A tyrosine, flanked by an arginine and an aspartate, sits in a mostly helical patch of the core-binding (CB) domain-containing protein of Faecalibacterium prausnitzii. The binder aimed at this target is an antibody Fv.

Target sequence: MIFSKILEVRGTKMKKIQKSAVRFDSLKQDFLDDKKYSGTAEATLNGYRYDITRFLKFLSDEQLAVNEAGFKRYVIHLTDSGMTANSVNHYIRSVKVFLYWCME

Starting binder: VH: EVQLLESGGGLVQPGGSLRLSCAASGFTFSVFDMSWVRQAPGKGLEWVSTILGGSPSTYDAESVKGRFTISRDNSKNTLYLQMNSLRAEDTAVYYCAKVVPGPPGGDGGNTRYPWGQGTLVTVSS VL: QSALTQPRSVSGSPGQSVTISCTGTRSDIGDNNFVSWYQQHPGKAPKVIIYDVSNRPSGVPDRFSGSKSGNTASLTISGLQAEDEADYYCSAFEDFKILFGGGTKVTVL

The two are predicted to dock like this:
């Protein structure tokens, strides 16, 4: 539901910035700073940094753009690795929060 | 109890091959990134390779890229290092280690970052 | 050659404090909260004593503390004891690469 809406909107927006992996590294740091300012615990921030960096690196290594298609490829990749649904959700939760934040 | 146990080290000639194994227990192996770190006699720690949890994505140090291949079998809770084209400079104790923080809510800030006891690889004529 | 710079050795008398520096760049130490410290006694595997810059795992005495300022992380051992004589390594996590310092030998006089 919200996942589908996020992918649809982000797909349209991300098409313009798909060539700028370096720009998303900068946005990652801005996101972490914003969450720290809002009082997010350090352990949670470390997890965000790890999960988002993992996602961005996967896209870069697979030569995929940061868009709806790229995110779907990441989710499929995690699922095909044999992870449980709970484990996949752990890895993508931070990524969804980050991508939604980028649209604001 | 969290444990890592390496095996497969030994004496090998230059140009030879070895496969190291690391048996893991006491944690949810499949969700965590795992690394090999080595230490040559009398020297410091050197990162060798990392494999991501739940993913075939791997990252290798330049000194071993193209020669060493990290892999994992999540059904057996086992990490591997295939070492080919071995050189004298690869002589070291090889440690299996969980050195990267896990996902949020996984091992949190209160979890150990275990290292195995190491397995010695000697590359000599 | 190590990516992070540590002093080769430091020494102190029992009960004193010693501090080990670990200097890198903005991209590895400065912006990174995944700085860790490892203790290694002769013939033993390394053991983590500080993670995420300043956190102690269970069982590590509170005389070990970590901090960072700018591109330099620091490990401080207060109330130095004989068993603290060991090699100490810092590490940082940068884009799935693990960077280690060259190691510092702590000698208890």
């Amino acid at each position: 539901m919200i996942f589908s809406k996020i992918l649809e909107v982000r797909g349209t927006k991300m098409k313009k910035i798909q060539k700028s992996a370096v720009r998303f590294d900068s946005l990652k740091q801005d996101f972490l700073d914003d969450k720290k300012y809002s009082g997010t615990a350090e352990a949670t921030l470390n997890g965000y940094r790890y999960d988002i960096t993992r996602f961005l690196k996967f896209l870069s290594d697979e030569q995929l753009a940061v868009n709806e298609a790229g995110f779907k490829r990441y989710v499929i990749h995690l699922t095909d690795s044999g992870m449980t649904a709970n484990s996949v959700n752990h890895y993508i939760r931070s990524v969804k929060v980050f991508l939604y934040w980028c649209m604001e | 109890e969290v444990q890592l146990l390496e095996s497969g080290g030994g004496l090998v000639q230059p140009g030879g091959s070895l496969r190291l194994s690391c048996a893991a227990s006491g944690f949810t192996f499949s969700v965590f990134d795992m690394s090999w770190v080595r230490q040559a006699p009398g020297k410091g720690l050197e990162w060798v390779s990392t494999i991501l949890g739940g993913s075939p994505s791997t990252y290798d140090a330049e000194s071993v890229k193209g020669r060493f291949t990290i892999s994992r079998d999540n059904s057996k809770n086992t990490l591997y290092l295939q070492m080919n084209s071995l050189r004298a400079e690869d002589t070291a104790v090889y440690y299996c280690a969980k050195v990267v923080p896990g996902p949020p809510g996984g091992d949190g800030g209160n979890t150990r970052y275990p290292w195995g006891q190491g397995t010695l690889v000697t590359v000599s004529s | 050659q190590s990516a992070l710079t540590q002093p080769r050795s430091v020494s102190g008398s029992p009960g004193q404090s010693v501090t080990i520096s670990c200097t890198g760049t903005r991209s590895d130490i400065g912006d990174n909260n995944f700085v860790s410290w490892y203790q290694q006694h002769p013939g033993k595997a390394p053991k983590v004593i500080i993670y995420d810059v300043s956190n102690r795992p269970s069982g590590v005495p509170d005389r070990f503390s970590g901090s960072k300022s700018g591109n330099t992380a620091s490990l401080t051992i207060s109330g130095l004891q004989a068993e603290d004589e060991a090699d100490y390594y810092c590490s940082a996590f940068e884009d799935f690469k693990i960077l280690f310092g060259g190691g510092t030998k702590v000698t208890v006089l």

All structures and binding effects here are computed, not measured, and may be mistaken. H: and L: mark the binder's heavy and light chains, each numbered sequentially; unprefixed residues are the target's. Each variant is built on and compared with the parent sequence, the best design so far.

## Variant 1

Problem: What does H:Y59R/L:F96R do in CDR-H2 and CDR-L3?

Solution: Predicted affinity decreases. Arginines replace two aromatics, but neither design docks reliably, so contacts cannot explain why.

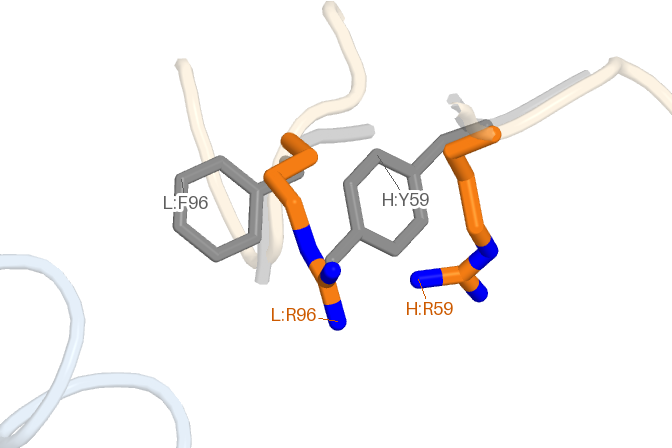
H:Y59R/L:F96R, with old side chains gray and new ones orange; target residues, blue in other close-ups, are too distant to draw. Dashes in these pictures mark polar contacts in a single prediction; the text goes by what most predictions agree on, which may be fewer bonds.

## Variant 2

Problem: How does H:S57G/L:F34V/L:F93P fare, spanning CDR-H2, CDR-L1 and CDR-L3?

Solution: The modelled interaction gets weaker. Two rings and a hydroxyl go, again without a dependable pose to interpret.

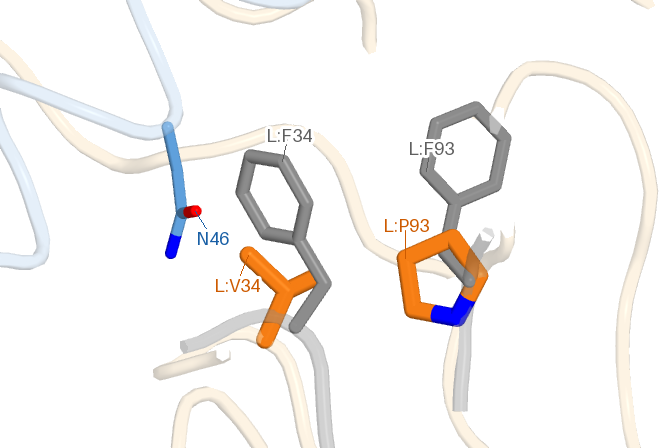
L:F34V/L:F93P near Asn46.

## Variant 3

Problem: What about H:S57F in CDR-H2, with L:D31S/L:F34L in CDR-L1?

Solution: The modelled interface deteriorates. Placement remains uncertain and the cause unknown; the starting design stays the parent sequence.

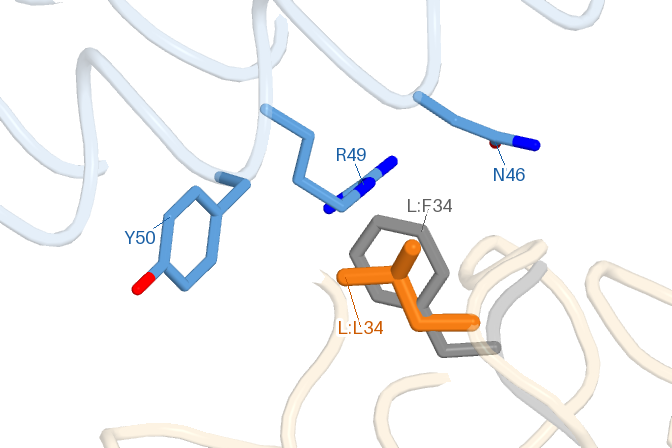
L:F34L near Asn46, Arg49 and Tyr50.

## Variant 4

Problem: What follows from H:T58S/H:P101F/L:F34Y, in CDR-H2, CDR-H3 and CDR-L1?

Solution: Predicted affinity increases, and all three substitutions carry forward. A credible pose appears: H:Phe101 and L:Tyr34 rest against Tyr50, L:Tyr34 also meets Asn46, and H:Ser58 grazes Lys57 and Asp61. Aromatic packing around Tyr50 plausibly helps, though no substitution is tested alone.

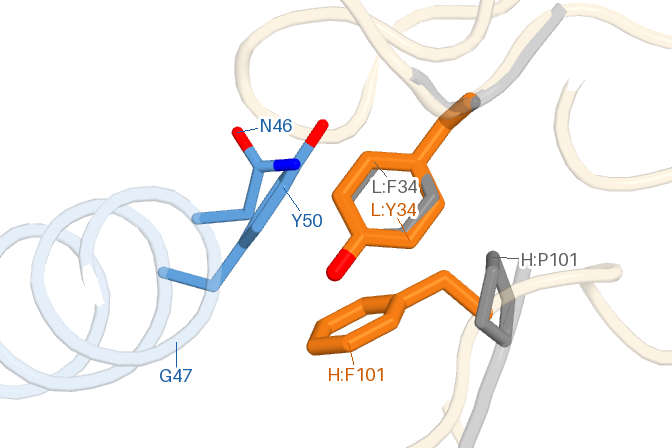
L:F34Y/H:P101F beside Asn46, Gly47 and Tyr50.

## Variant 5

Problem: What does H:L52I/H:S55D in CDR-H2 do alongside L:D95Q in CDR-L3?

Solution: The modelled interaction gets much weaker, and docking becomes uncertain. In the parent sequence, H:Leu52 lies against Arg54, while the other two positions make only glancing contacts. Isoleucine's earlier branching may fit Arg54 poorly.

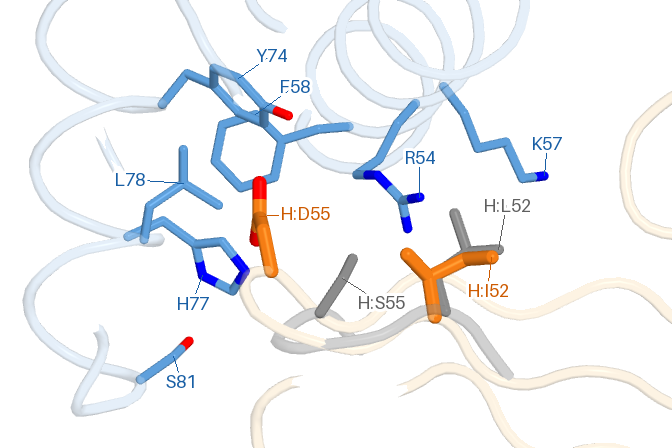
H:S55D/H:L52I overlaid on the earlier pose, near Arg54 and His77.

## Variant 6

Problem: How does H:S55T/L:R26Q/L:Y34G fare in CDR-H2 and CDR-L1?

Solution: Predicted affinity decreases sharply, with no reliable pose. H:Ser55 only skims His77, and removing L:Arg26 should ease repulsion from Lys36. The likelier cost is losing the L:Tyr34 ring from Asn46 and Tyr50.

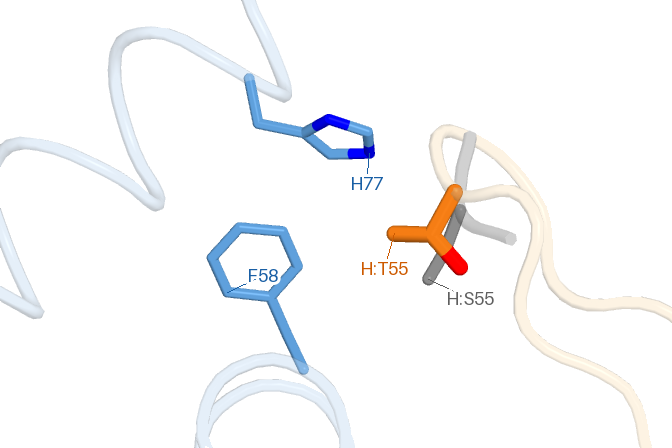
H:S55T near Phe58 and His77.

## Variant 7

Problem: What happens with L:F93M/L:D95Y in CDR-L3?

Solution: The modelled interface deteriorates greatly and the pose becomes uncertain. Both original residues only brush Tyr50, with L:Asp95 also near Lys28 and Thr53. Such light contacts leave the loss unexplained.

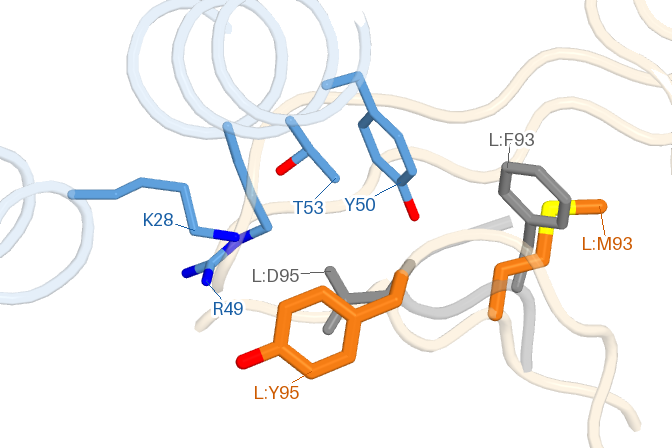
L:D95Y/L:F93M overlaid on the earlier pose, near Lys28, Tyr50 and Thr53.

## Variant 8

Problem: What does H:D33Q/L:N33E/L:F96W do across CDR-H1, CDR-L1 and CDR-L3?

Solution: Predicted affinity decreases steeply, leaving no trustworthy pose. Neutral glutamine cannot replace the H:Asp33 salt bridge to Arg54. Tryptophan may crowd the space L:Phe96 fills against Tyr50, Thr53 and Arg54, and L:Glu33 could repel Glu42.

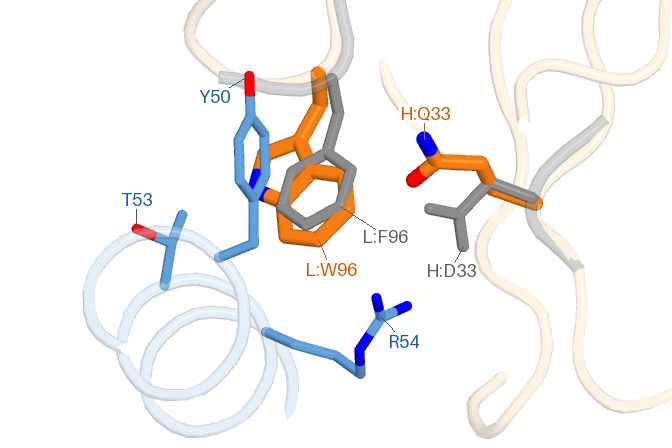
L:F96W/H:D33Q overlaid on the earlier pose, near Tyr50, Thr53 and Arg54.

## Variant 9

Problem: How does H:V31D/H:G108K fare in CDR-H1 and CDR-H3?

Solution: The modelled interaction gets stronger, and both substitutions are kept. H:Val31 packed against Met83 and made a backbone hydrogen bond to Tyr91. H:Asp31 instead hydrogen-bonds to Thr84, including its backbone, and Ser87. H:Ser30 and framework H:Asn74 gain bonds to the backbones of Gly82 and Ser81, although L:Asp31 nears the like-charged Glu42. Neither residue at H:108 makes lasting contact, so this polar network probably explains the gain.

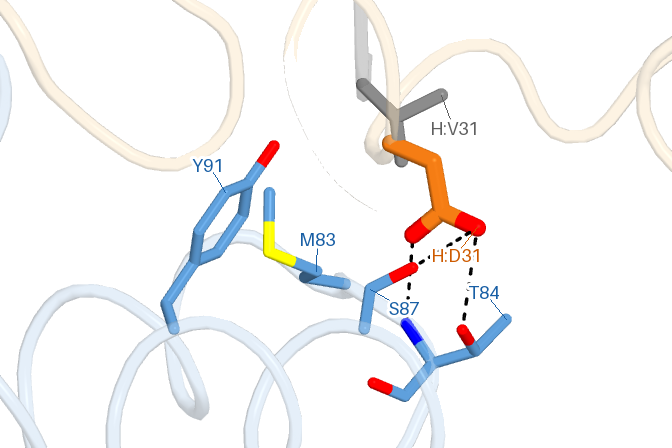
H:V31D beside Met83, Thr84, Ser87 and Tyr91.

## Variant 10

Problem: What follows from H:D33H/L:F96M in CDR-H1 and CDR-L3?

Solution: The modelled interface deteriorates severely and no clear pose remains. Histidine lacks the negative charge that pairs with Arg54, and methionine lacks the ring that meets Tyr50. Either could be responsible.

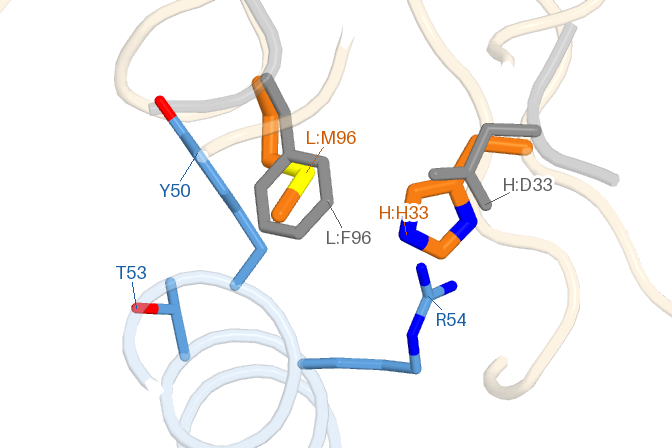
L:F96M/H:D33H overlaid on the earlier pose, near Tyr50, Thr53 and Arg54.

## Variant 11

Problem: What does H:G53A/H:P103G/L:E94I do across CDR-H2, CDR-H3 and CDR-L3?

Solution: Predicted affinity increases greatly, making this the parent sequence. H:Pro103 lay against Ser87, His90 and Tyr91; now H:Gly103 and H:Gly102 both hydrogen-bond to His90 through their backbones, perhaps because glycine frees the loop. Two marginal contacts also change: H:Ala53 makes a backbone bond to Arg54, and L:Ile94 packs against Arg49. H:Asp31 regains the Tyr91 bond, while H:Phe101 loses its Tyr50 packing. The credit cannot be divided.

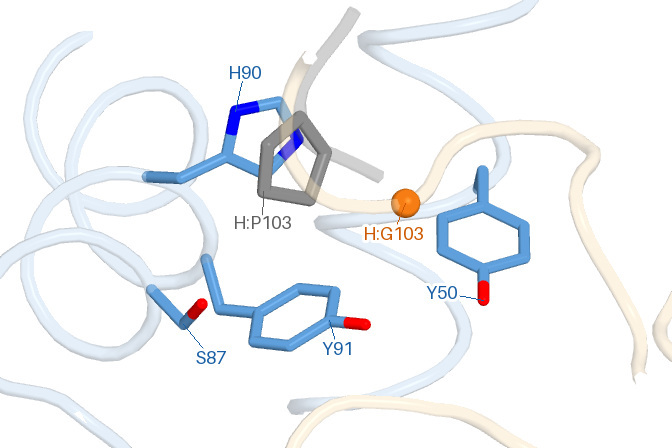
H:P103G near Ser87, His90 and Tyr91.

## Variant 12

Problem: What about H:D31I/H:G103P in CDR-H1 and CDR-H3?

Solution: The modelled interaction gets far weaker. Isoleucine keeps the backbone bond to Tyr91 but loses the Thr84 and Ser87 bonds. Proline, which has no backbone NH, merely packs against His90. Bonds to Gly82, Tyr50 and Arg54 also vanish. Renewed Tyr50 packing and a bond to His77 apparently cannot compensate.

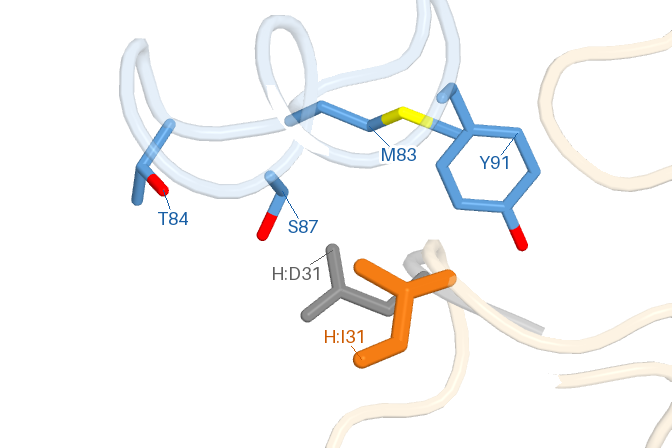
H:D31I beside Thr84, Ser87 and Tyr91.

## Variant 13

Problem: How does H:L52E/L:R26D/L:D31H fare in CDR-H2 and CDR-L1?

Solution: Predicted affinity decreases substantially. H:Glu52 adds a salt bridge to Arg54, and the repulsion between L:Arg26 and Lys36 disappears. However, the L:Asp31 bridge to Lys36 goes too, along with contacts to Glu42, Gly47 and Tyr50. These losses seem to outweigh the gains.

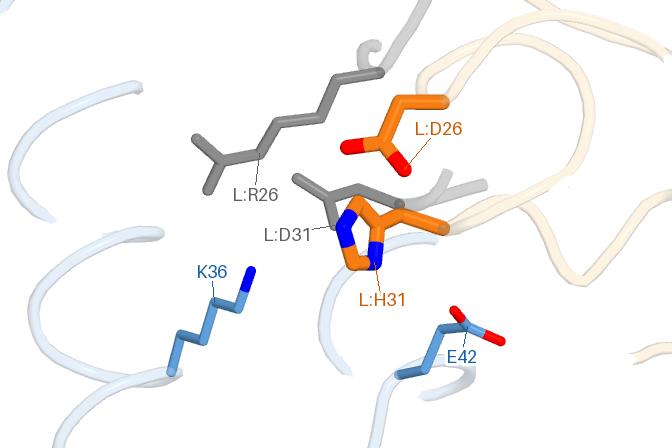
L:D31H/L:R26D near Lys36 and Glu42.

## Variant 14

Problem: What happens with H:D33M/H:G102H in CDR-H1 and CDR-H3?

Solution: The modelled interface deteriorates badly, with no settled pose. Methionine cannot reproduce the H:Asp33 bonds to Tyr50 and Arg54, and histidine may distort the glycine backbone that reaches His90.

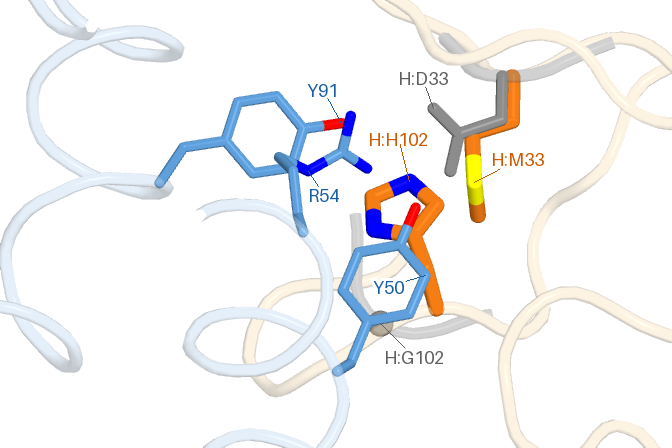
H:G102H/H:D33M overlaid on the earlier pose, near Tyr50, Arg54 and Tyr91.

## Variant 15

Problem: What does H:S58G/H:Y59H do in CDR-H2?

Solution: Predicted affinity decreases markedly. Both positions keep their contacts with Lys57, so these do not explain it. H:Ser57 stops packing against Lys57, and CDR-L1 loses contacts with Asn46 and Gly47, suggesting a wider shift.

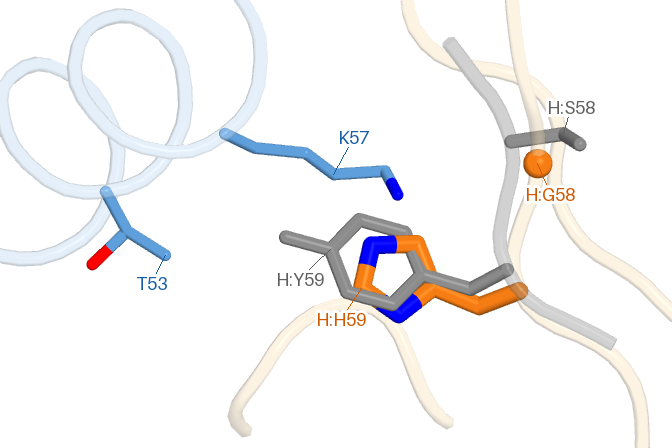
H:Y59H/H:S58G near Thr53 and Lys57.

## Variant 16

Problem: How does H:S57D/H:S58T/L:N32D fare in CDR-H2 and CDR-L1?

Solution: The modelled interaction gets much weaker. H:Ser57 contacted Lys57 and hydrogen-bonded to Asp61; aspartate bonds to His77 instead, possibly repelled by Asp61. H:Thr58 makes no stable contact. L:Asp32 gains a salt bridge to Arg49, but the Lys36 bridge and backbone bonds to Tyr50 and His90 are lost.

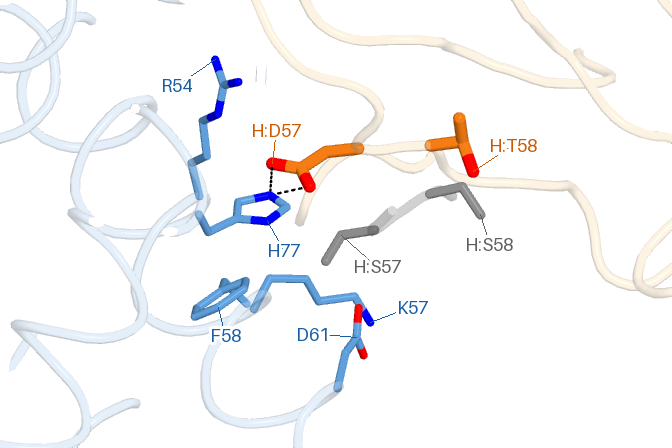
H:S57D/H:S58T near Lys57, Asp61 and His77.

## Variant 17

Problem: What follows from H:A53G/H:G54F in CDR-H2, with L:D95V in CDR-L3?

Solution: Predicted affinity decreases heavily, and docking turns unreliable. H:Ala53 and H:Gly54 bond through their backbones to Arg54 and His77, where a bulky phenylalanine may not fit. L:Asp95 only skims Arg49 and Thr53.

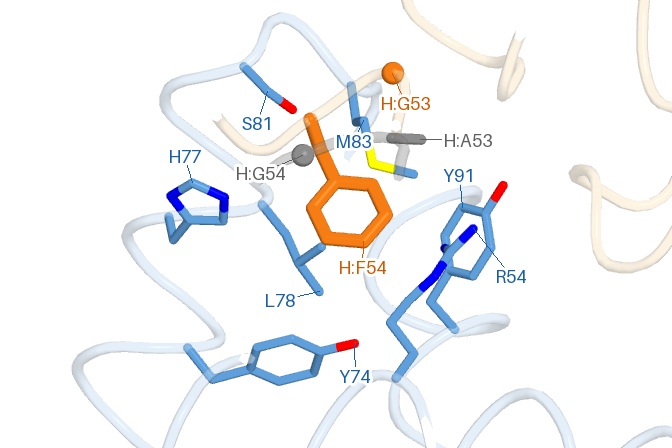
H:G54F/H:A53G overlaid on the earlier pose, near Arg54, His77 and Leu78.

## What the target wants

Variant 11 is the overall best, with a confidently modelled interface and far higher predicted affinity than the start. It carries H:V31D/H:G53A/H:T58S/H:P101F/H:P103G/H:G108K and L:F34Y/L:E94I.

Final binder: VH: EVQLLESGGGLVQPGGSLRLSCAASGFTFSDFDMSWVRQAPGKGLEWVSTILAGSPSSYDAESVKGRFTISRDNSKNTLYLQMNSLRAEDTAVYYCAKVVFGGPGGDKGNTRYPWGQGTLVTVSS VL: QSALTQPRSVSGSPGQSVTISCTGTRSDIGDNNYVSWYQQHPGKAPKVIIYDVSNRPSGVPDRFSGSKSGNTASLTISGLQAEDEADYYCSAFIDFKILFGGGTKVTVL

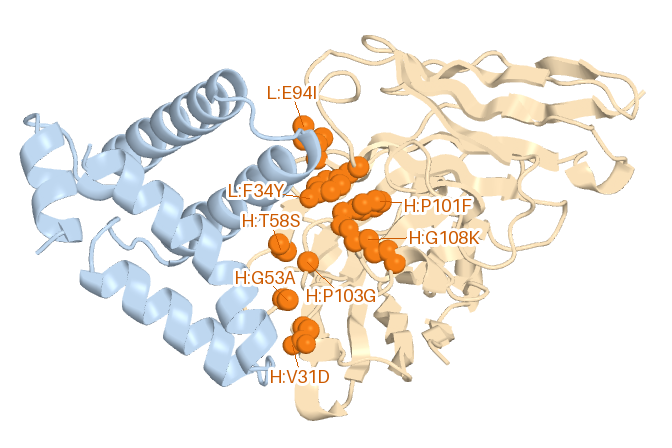
The final complex, with the target pale blue, the binder pale orange and changed side chains as orange spheres.

Because substitutions always came in groups, each position's role is an inference. The predictions favor aspartates with well-placed partners: H:Asp33 for Arg54 and Tyr50, H:Asp31 for Thr84 and Ser87, and L:Asp31 for Lys36. They favor aromatics at L:Phe93 and L:Phe96 against Tyr50 and at L:Tyr34 beside Asn46, with aliphatic packing from H:Leu52 on Arg54 and L:Ile94 on Arg49.

Small residues suit the close approaches: H:Ala53 and H:Gly54 at Arg54 and His77, H:Ser57 at Asp61, and H:Gly102 and H:Gly103 at His90. The predictions argue against crowding these backbone contacts, neutralizing the three aspartates, or gaining a salt bridge at the expense of established contacts.